Editing a minibinder against a DUF4440 protein

The target was a DUF4440 domain-containing protein from Siphonobacter, and the starting design was a three-helix minibinder of 64 residues. All structures and outcomes described here were predicted by computation, and none was tested experimentally.

Target sequence: MQVIEEILQHEERLRLAMIQSNVEMLDALVSDDVIVTDPAGYLLTKADDLAAHQSGQLRIESITPQEVKIKVLLETAIVFALMKLKVWVAEVAIEGLFRYTRVWHYSENRWQIVAAHISQAEEN

Starting binder sequence: MEFESQKEEFKRLLIRFIQSSSASDDYKRLGRLLLFMATAAKDEEALEKLVEKFKELLEEARRQ

Backbone model:
Amino acid sequence: MQVIEEILQHEERLRLAMIQSNVEMLDALVSDDVIVTDPAGYLLTKADDLAAHQSGQLRIESITPQEVKIKVLLETAIVFALMKLKVWVAEVAIEGLFRYTRVWHYSENRWQIVAAHISQAEEN
Amino acid sequence: MEFESQKEEFKRLLIRFIQSSSASDDYKRLGRLLLFMATAAKDEEALEKLVEKFKELLEEARRQ
């Protein structure tokens, strides 16, 4: 299987796990050492991401990919994805466009996310 | 007040709350999630709901 096809399969597993708040799958897909830059510029840990799902503070209703580009560099795959999200926090729902840069790294016979950057994208 | 000005004012309040050393990690995480939501909000109704939930969060955080 080509690396790009493997990464697309992992991206789909991640998408479903986020929608389902499947903490076990998220734990498997995300490196313990992950660093995520959120839209406000904060650096988040794996524990931060998992806790948002475990606590119920975050519910992602839908993630609809709009654009996906993948660069493969040796044991690293970098995903540039434009995603339309519908998200619930504190009983309020918001829809928005977000640009994700996600870094997948292959080691120990598996791909895991080691870094991500999330920014808001403008409509039109 | 214009919607975008109200949104930016609310975001500043959220950033100040998140930076507070007295808030627990759970409350700071919820604050960051509210900031994410406020950034994406497109109308006053959504923004007002987020502001109301933040006021509730502040009262709960003071009791901690």
């Amino acid at each position: 299987m080509q690396v790009i096809e493997e990464i697309l399969q992992h991206e789909e597993r991640l998408r479903l796990a986020m929608i389902q708040s499947n903490v076990e799958m998220l734990d498997a897909l995300v490196s313990d050492d992950v660093i995520v830059t959120d839209p406000a510029g904060y650096l988040l840990t794996k524990a931060d991401d998992l806790a948002a799902h475990q606590s119920g503070q975050l519910r992602i209703e839908s993630i609809t990919p709009q654009e996906v580009k993948i660069k493969v560099l040796l044991e690293t795959a970098i995903v540039f994805a434009l995603m339309k999200l519908k998200v619930w926090v504190a009983e309020v729902a918001i829809e928005g466009l977000f640009r994700y840069t996600r870094v997948w790294h292959y080691s120990e016979n598996r791909w895991q996310i080691v870094a991500a950057h999330i920014s808001q994208a403008e409509e039109n | 007040m214009e919607f975008e000005s109200q949104k930016e004012e609310f975001k500043r309040l959220l950033i100040r709350f998140i930076q507070s050393s007295s808030a627990s990690d759970d409350y700071k995480r919820l604050g960051r999630l509210l900031l994410f939501m406020a950034t994406a909000a497109k109308d006053e109704e959504a923004l007002e709901k987020l502001v109301e939930k933040f006021k509730e969060l502040l009262e709960e955080a003071r009791r901690q």

Helix 2 of the binder made most of the contacts. Its Leu33, Phe36 and Met37 lay on a largely hydrophobic surface that included target Pro39, Leu58, Val87, Val89, Ile94 and Phe98. Binder Arg32 and Leu35 joined Ile18 of helix 1 around target Tyr42, and Arg32 also formed a salt bridge with target Asp48. Binder Asp26 and Arg29 hydrogen-bonded to target Gln57.

From a loop, binder Lys42 paired with target Glu123. Helix 3 rested Lys49 and Leu50 on target Val92, while its Lys53 paired with target Glu91. Each mutant was made from the best design so far, called the incumbent, and compared with it.

1. Arg32Val and Leu33Gln, both in helix 2, greatly reduced predicted binding. Arg32 had contacted target Tyr42 and Asp48, and Leu33 had lain against target Gln57, Leu58 and Val89. The mutant could not be placed reliably on the target, so its contacts were unknown. Shortening one side chain and making its hydrophobic neighbour polar could each have contributed.

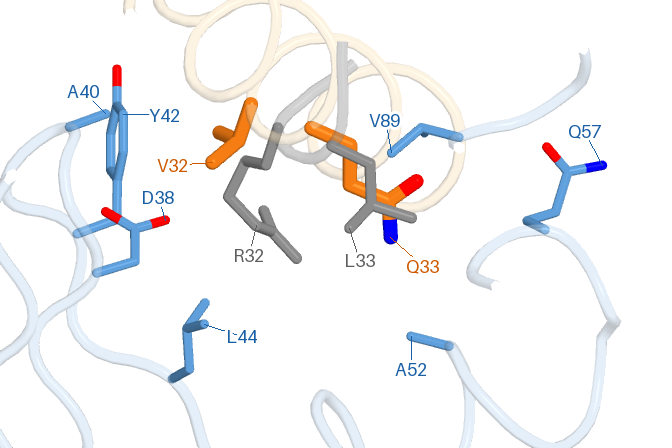
Arg32Val and Leu33Gln are shown with old side chains in gray, new ones in orange and target residues, including Tyr42, Gln57 and Val89, in blue. Dashes in these pictures mark polar contacts in a single prediction; the description keeps to bonds found in a majority of the models.

2. Leu33Met in helix 2 and Leu50Gly in helix 3 gave a large predicted loss. No dependable model of the complex emerged. Methionine is more flexible than the leucine that had met target Leu58 and Val89, while glycine has no side chain to offer target Val92 and tends to destabilize helices. Either edit might have been responsible.

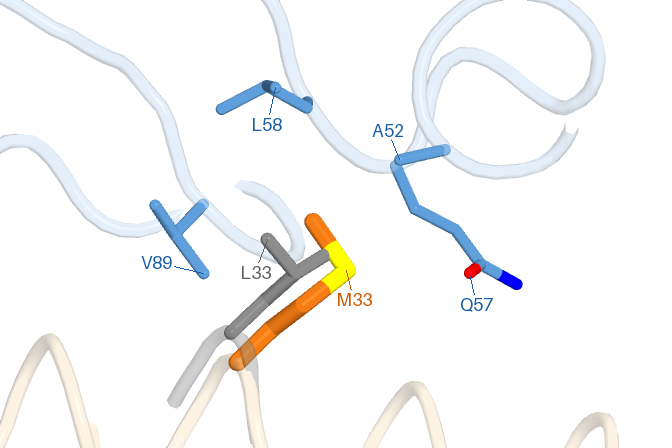
Leu33Met is shown with target Ala52, Gln57, Leu58 and Val89.

3. With Ile15Tyr in helix 1 and Arg32Lys in helix 2, predicted binding was essentially unchanged, and the incumbent stayed. Ile15 had only grazed target Tyr42, whereas tyrosine packed against it and hydrogen-bonded to the backbone of target Ala40. Lysine kept the arginine's contact with target Tyr42 but lacked its salt bridge to Asp48. The effects may have cancelled, or both may have been small.

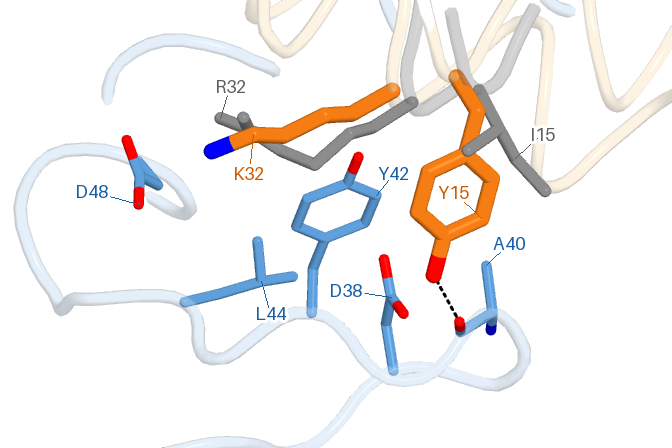
Ile15Tyr and Arg32Lys appear beside target Ala40, Tyr42 and Asp48.

4. The mutant carrying Leu30Ile in helix 2 and Lys53Gln in helix 3 was far inferior by the score. Isoleucine made fuller contact with target Gln57 than leucine had. Glutamine touched target Ala90 and Val92 and hydrogen-bonded to the Ala90 backbone, but the lysine's salt bridge to target Glu91 was gone. Losing that charge pair may have mattered, as may placing a beta-branched residue in a helix.

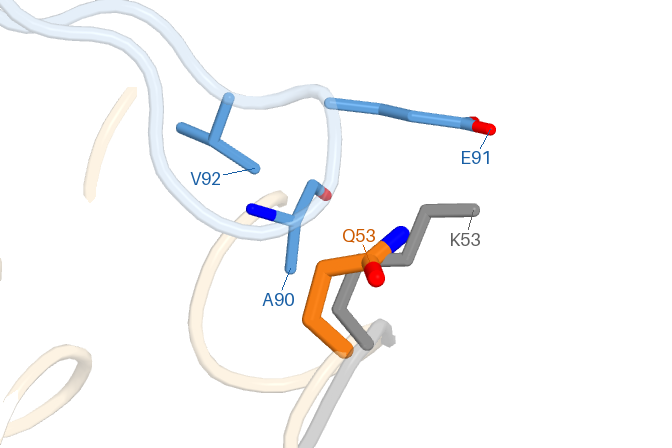
Lys53Gln is drawn with target Ala90, Glu91 and Val92.

5. Thr39Ile, in helix 2, improved predicted binding, and this mutant became the incumbent. Threonine had scarcely reached target Gln120. Isoleucine packed against target Pro39, Ala40 and Gln120 and made a backbone hydrogen bond with Gln120. As the only edit, it accounted for the gain, probably because a larger, nonpolar side chain covered surface that threonine had left open.

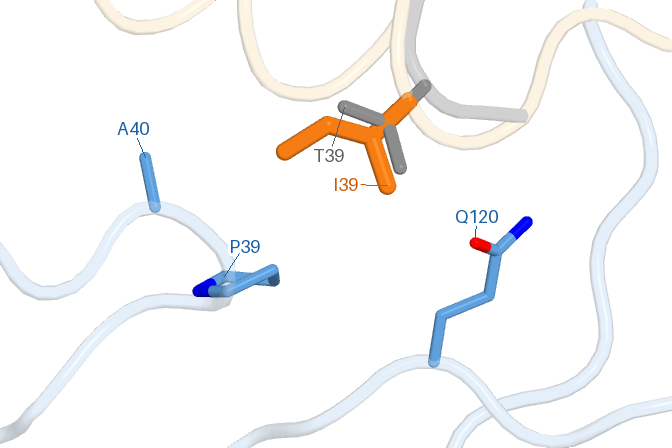
Thr39Ile is shown with target Pro39, Ala40 and Gln120.

6. Phe10Leu in helix 1 and Met37Ala in helix 2 produced a predicted gain, and both were carried forward. Binder position 10 had no lasting target contact in either form. Met37 had spread across target Val87, Trp88, Val89, Val92, Ala93 and Ile94, whereas alanine met only Val89 and Ile94. Elsewhere, binder Asp26 and Arg29 lost their hydrogen bonds to target Gln57, Arg29 gained a salt bridge to target Asp48, and binder Leu33 replaced Arg29 against target Ala52. The smaller side chain may have let helix 2 settle differently, although an indirect effect of Phe10Leu could not be excluded.

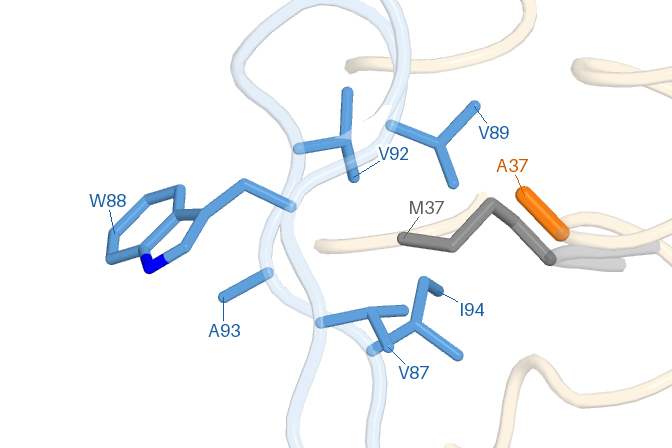
Met37Ala appears with target Val87, Trp88, Val89 and Ile94.

7. Gln19Asp in helix 1 and Lys49Gln in helix 3 made a mutant that was superior by the score and became the incumbent. Gln19 had made no persistent contact, but aspartate packed against target Tyr42 and hydrogen-bonded to it. Binder position 49 touched target Val92 before and after. A carboxylate is a good partner for a tyrosine hydroxyl, which offered a plausible explanation, but neither edit was tried alone.

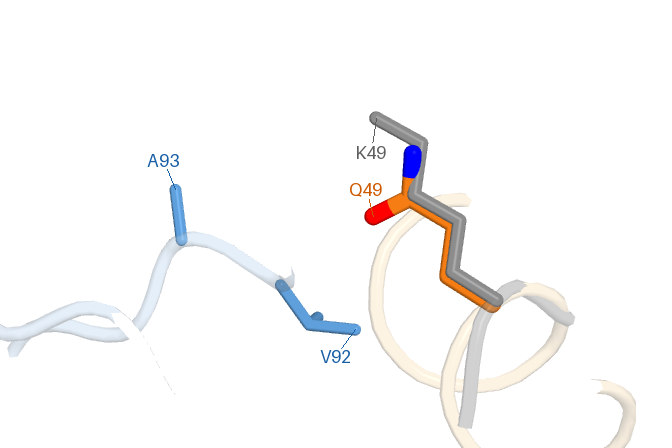
Lys49Gln is drawn beside target Val92 and Ala93.

8. Ser22Lys in a loop and Arg32Phe in helix 2 left predicted binding about the same, and neither was kept. Binder position 22 remained off the interface. Phenylalanine lay against target Tyr42 and Leu44 as arginine had, without the salt bridge to target Asp48. This suggested that an aromatic ring could stand in for the long arginine side chain.

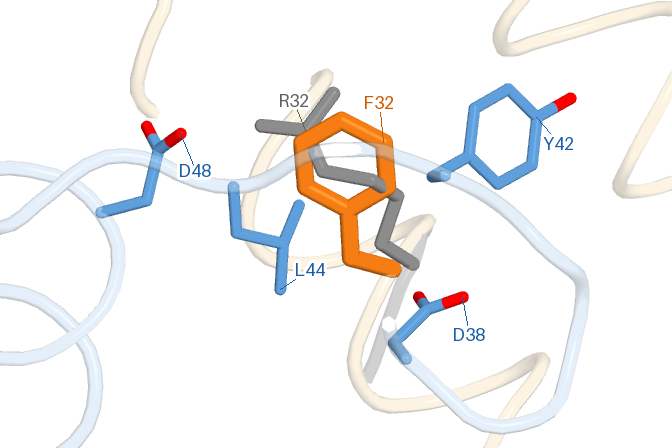
Arg32Phe is shown with target Tyr42, Leu44 and Asp48.

9. Arg32Ala and Ala40Gly, both in helix 2, reduced predicted binding. Alanine lost the arginine's contacts with target Tyr42, Leu44 and Asp48, and binder Asp19 stopped packing against target Tyr42. Binder Ala40 had rested on target Phe98, which glycine only brushed. Both edits removed packing, and glycine may also have loosened the helix, so the loss could not be assigned to one.

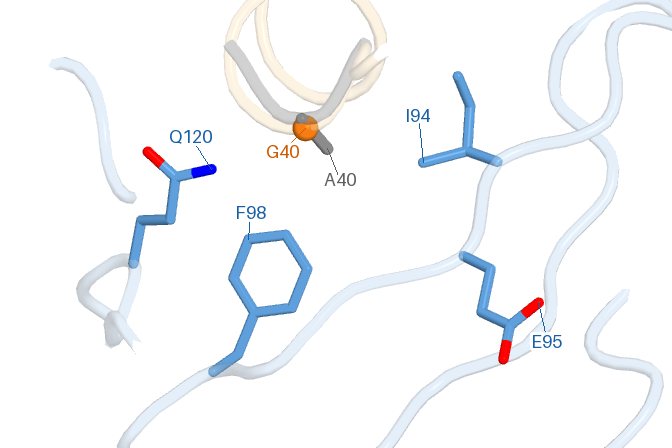
Ala40Gly appears with target Ile94, Glu95, Phe98 and Gln120.

10. Ala37Leu and Ala40Thr in helix 2 brought a predicted loss. Both added contacts, leucine with target Val92 and threonine with target Ile94. However, binder Arg29 gave up its salt bridge to target Asp48, binder Leu30 stopped packing against target Gln57, and the earlier hydrogen bonds to Gln57 returned. This partly reversed the rearrangement in mutant 6, suggesting that extra bulk here pushed helix 2 toward its former seating.

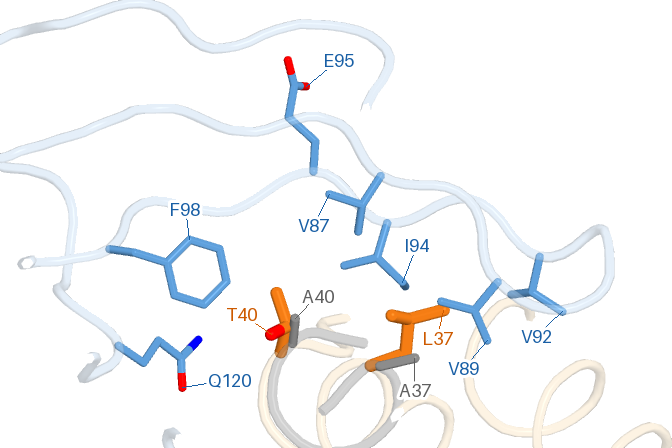
Ala37Leu and Ala40Thr are drawn with target Val89, Val92, Ile94 and Phe98.

11. When Ala37Leu was combined with Ala41Gly, in the loop after helix 2, predicted binding was sharply reduced. In the incumbent, Ala37 had met target Val89 and Ile94, and Ala41 had lightly touched Ile94. The mutant's placement was too uncertain for its contacts to be read. Crowding by leucine and added flexibility from glycine were both possible causes.

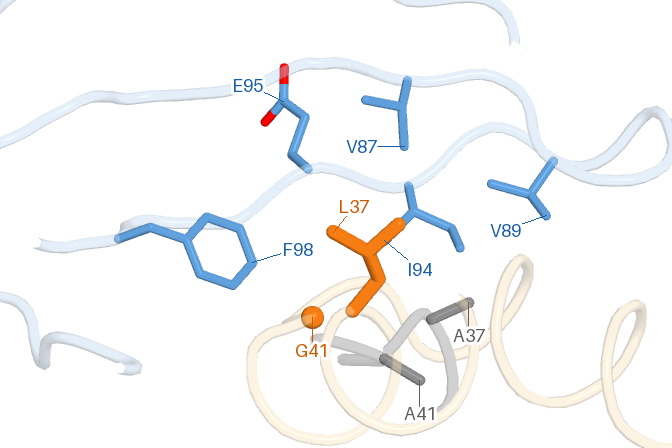
Ala37Leu and Ala41Gly are shown with target Val89, Ile94 and Phe98.

12. Glu45Asp, in helix 3, left predicted binding unchanged and was not adopted. Neither side chain engaged the target steadily, so shortening it while keeping the charge probably altered little at the interface.

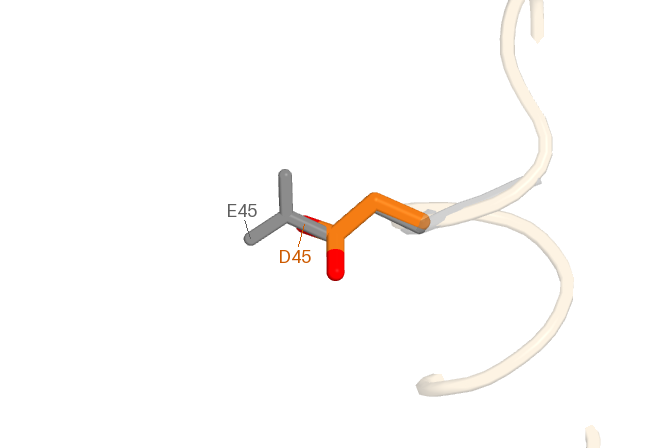
Glu45Asp is shown with no target residue near enough to be drawn.

13. Ile15Lys in helix 1 with Arg32Phe in helix 2 was level with the incumbent by the score and did not replace it. Lysine only skimmed target Ala40 and Tyr42, making it as marginal as isoleucine had been. Phenylalanine again preserved the packing against target Tyr42 and Leu44 without the salt bridge.

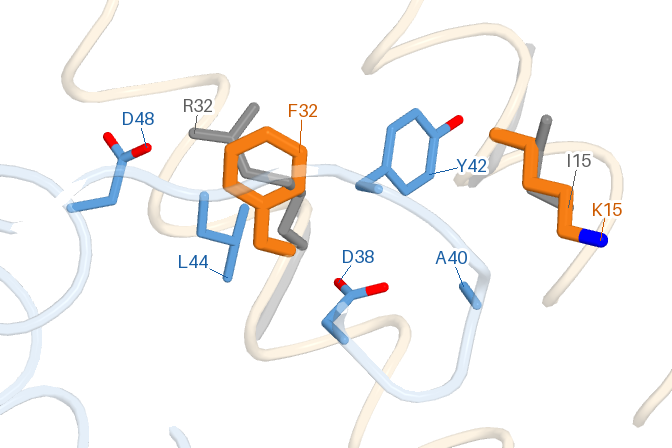
Ile15Lys and Arg32Phe appear with target Ala40, Tyr42, Leu44 and Asp48.

14. Ala46Lys, in helix 3, gave no clear predicted gain or loss, and the incumbent stayed. Alanine had sat at the fringe of target Val92, Ala93 and Ile94. Lysine packed against Ala93 and hydrogen-bonded to its backbone, but the cost of ordering a flexible side chain may have offset those contacts.

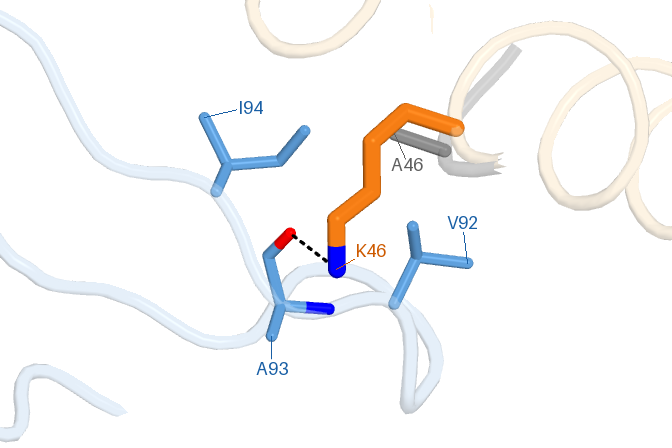
Ala46Lys is drawn with target Val92, Ala93 and Ile94.

15. After Leu58Val in the binder's helix 3, predicted binding was much the same, and the edit was dropped. This position had no stable target contact with either side chain, and the binder apparently tolerated the smaller one.

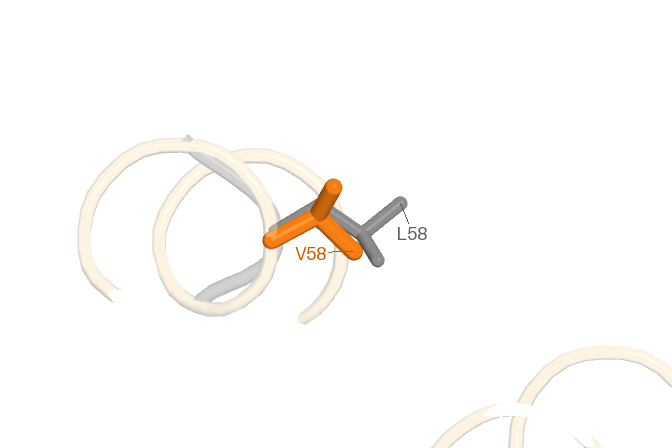
Leu58Val appears with no target residue close enough to be included.

16. Arg32Phe on its own left predicted binding unchanged, so arginine remained in helix 2. Packing against target Tyr42 and Leu44 persisted, while the salt bridge to target Asp48 disappeared. Binder Asp19 also lost its packing against target Tyr42, and binder Lys42 its salt bridge to target Glu123. Taken with the other variants at position 32, this suggested that a side chain large enough to reach target Tyr42 mattered more than charge.

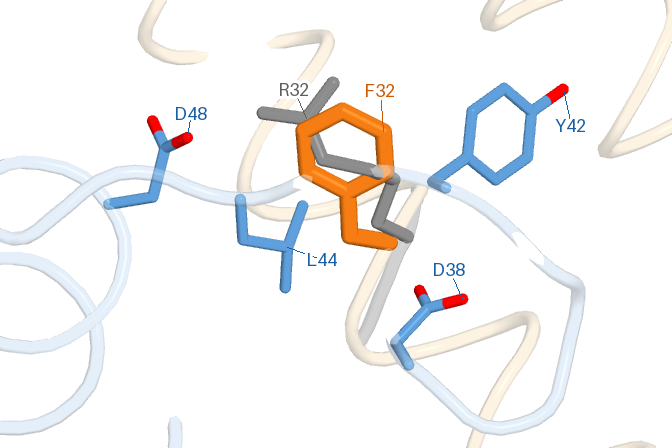
Arg32Phe is drawn with target Asp38, Tyr42, Leu44 and Asp48.

17. Ala46Ser, in helix 3, was neutral by the score and was not kept. Like alanine, serine made only glancing contact with target Val92, Ala93 and Ile94, and its hydroxyl found no steady partner there.

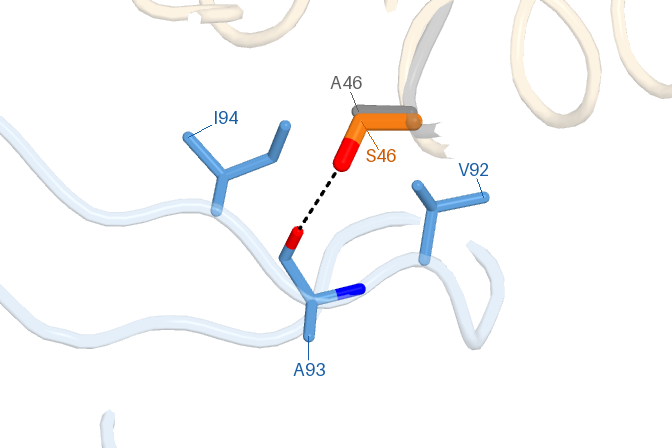
Ala46Ser is shown beside target Val92, Ala93 and Ile94.

18. Lys42Asn, in the loop between helices 2 and 3, made no appreciable difference to predicted binding, and the incumbent stood. The salt bridge to target Glu123 gave way to a faint contact with target Glu95. That charge pair probably contributed little, as is common when water can solvate both partners.

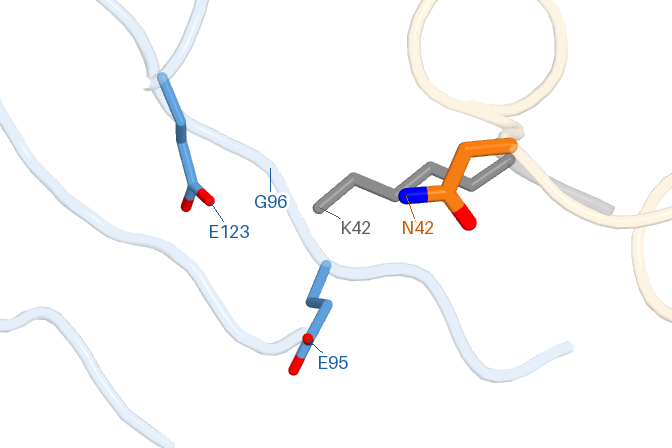
Lys42Asn appears with target Glu95, Gly96 and Glu123.

The best design overall was mutant 7, which carried Phe10Leu, Gln19Asp, Met37Ala, Thr39Ile and Lys49Gln. It was far superior to the start by the score, and its interface was modelled with confidence.

Final binder sequence: MEFESQKEELKRLLIRFIDSSSASDDYKRLGRLLLFAAIAAKDEEALEQLVEKFKELLEEARRQ

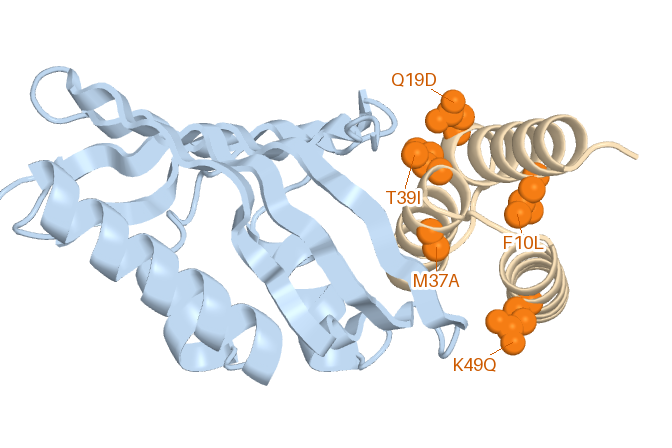
The final complex is shown with the target in pale blue, the binder in pale orange and the side chains that differ from the start as orange spheres.

Against this target, the predictions favored a binder anchored by a largely hydrophobic face of helix 2. Leu33 met target Ala52, Gln57 and Leu58, Leu35 met target Ala40 and Tyr42, and Phe36 met target Pro39 and Phe98. Isoleucine at binder position 39, against target Pro39, Ala40 and Gln120, gave the only predicted gain traced to a single edit. Alanine was favored at binder positions 37 and 40, facing target Val89, Ile94 and Phe98, although that evidence came from paired edits.

Around target Tyr42, the favored designs had a large side chain at binder position 32, with arginine and phenylalanine about equal, and a hydrogen-bonding aspartate at 19. On helix 3 they kept Leu50 against target Val92 and Lys53 paired with target Glu91. Binder positions 15, 22, 42, 45, 46 and 58 tolerated the edits tried.

The predictions disfavored designs with a short side chain at binder position 32, a replacement for Leu33, extra bulk at 37 or 40, glycine at 40, 41 or 50, or Leu30Ile together with Lys53Gln. Each of these warnings came from a double mutant, so the share of any one edit remained uncertain.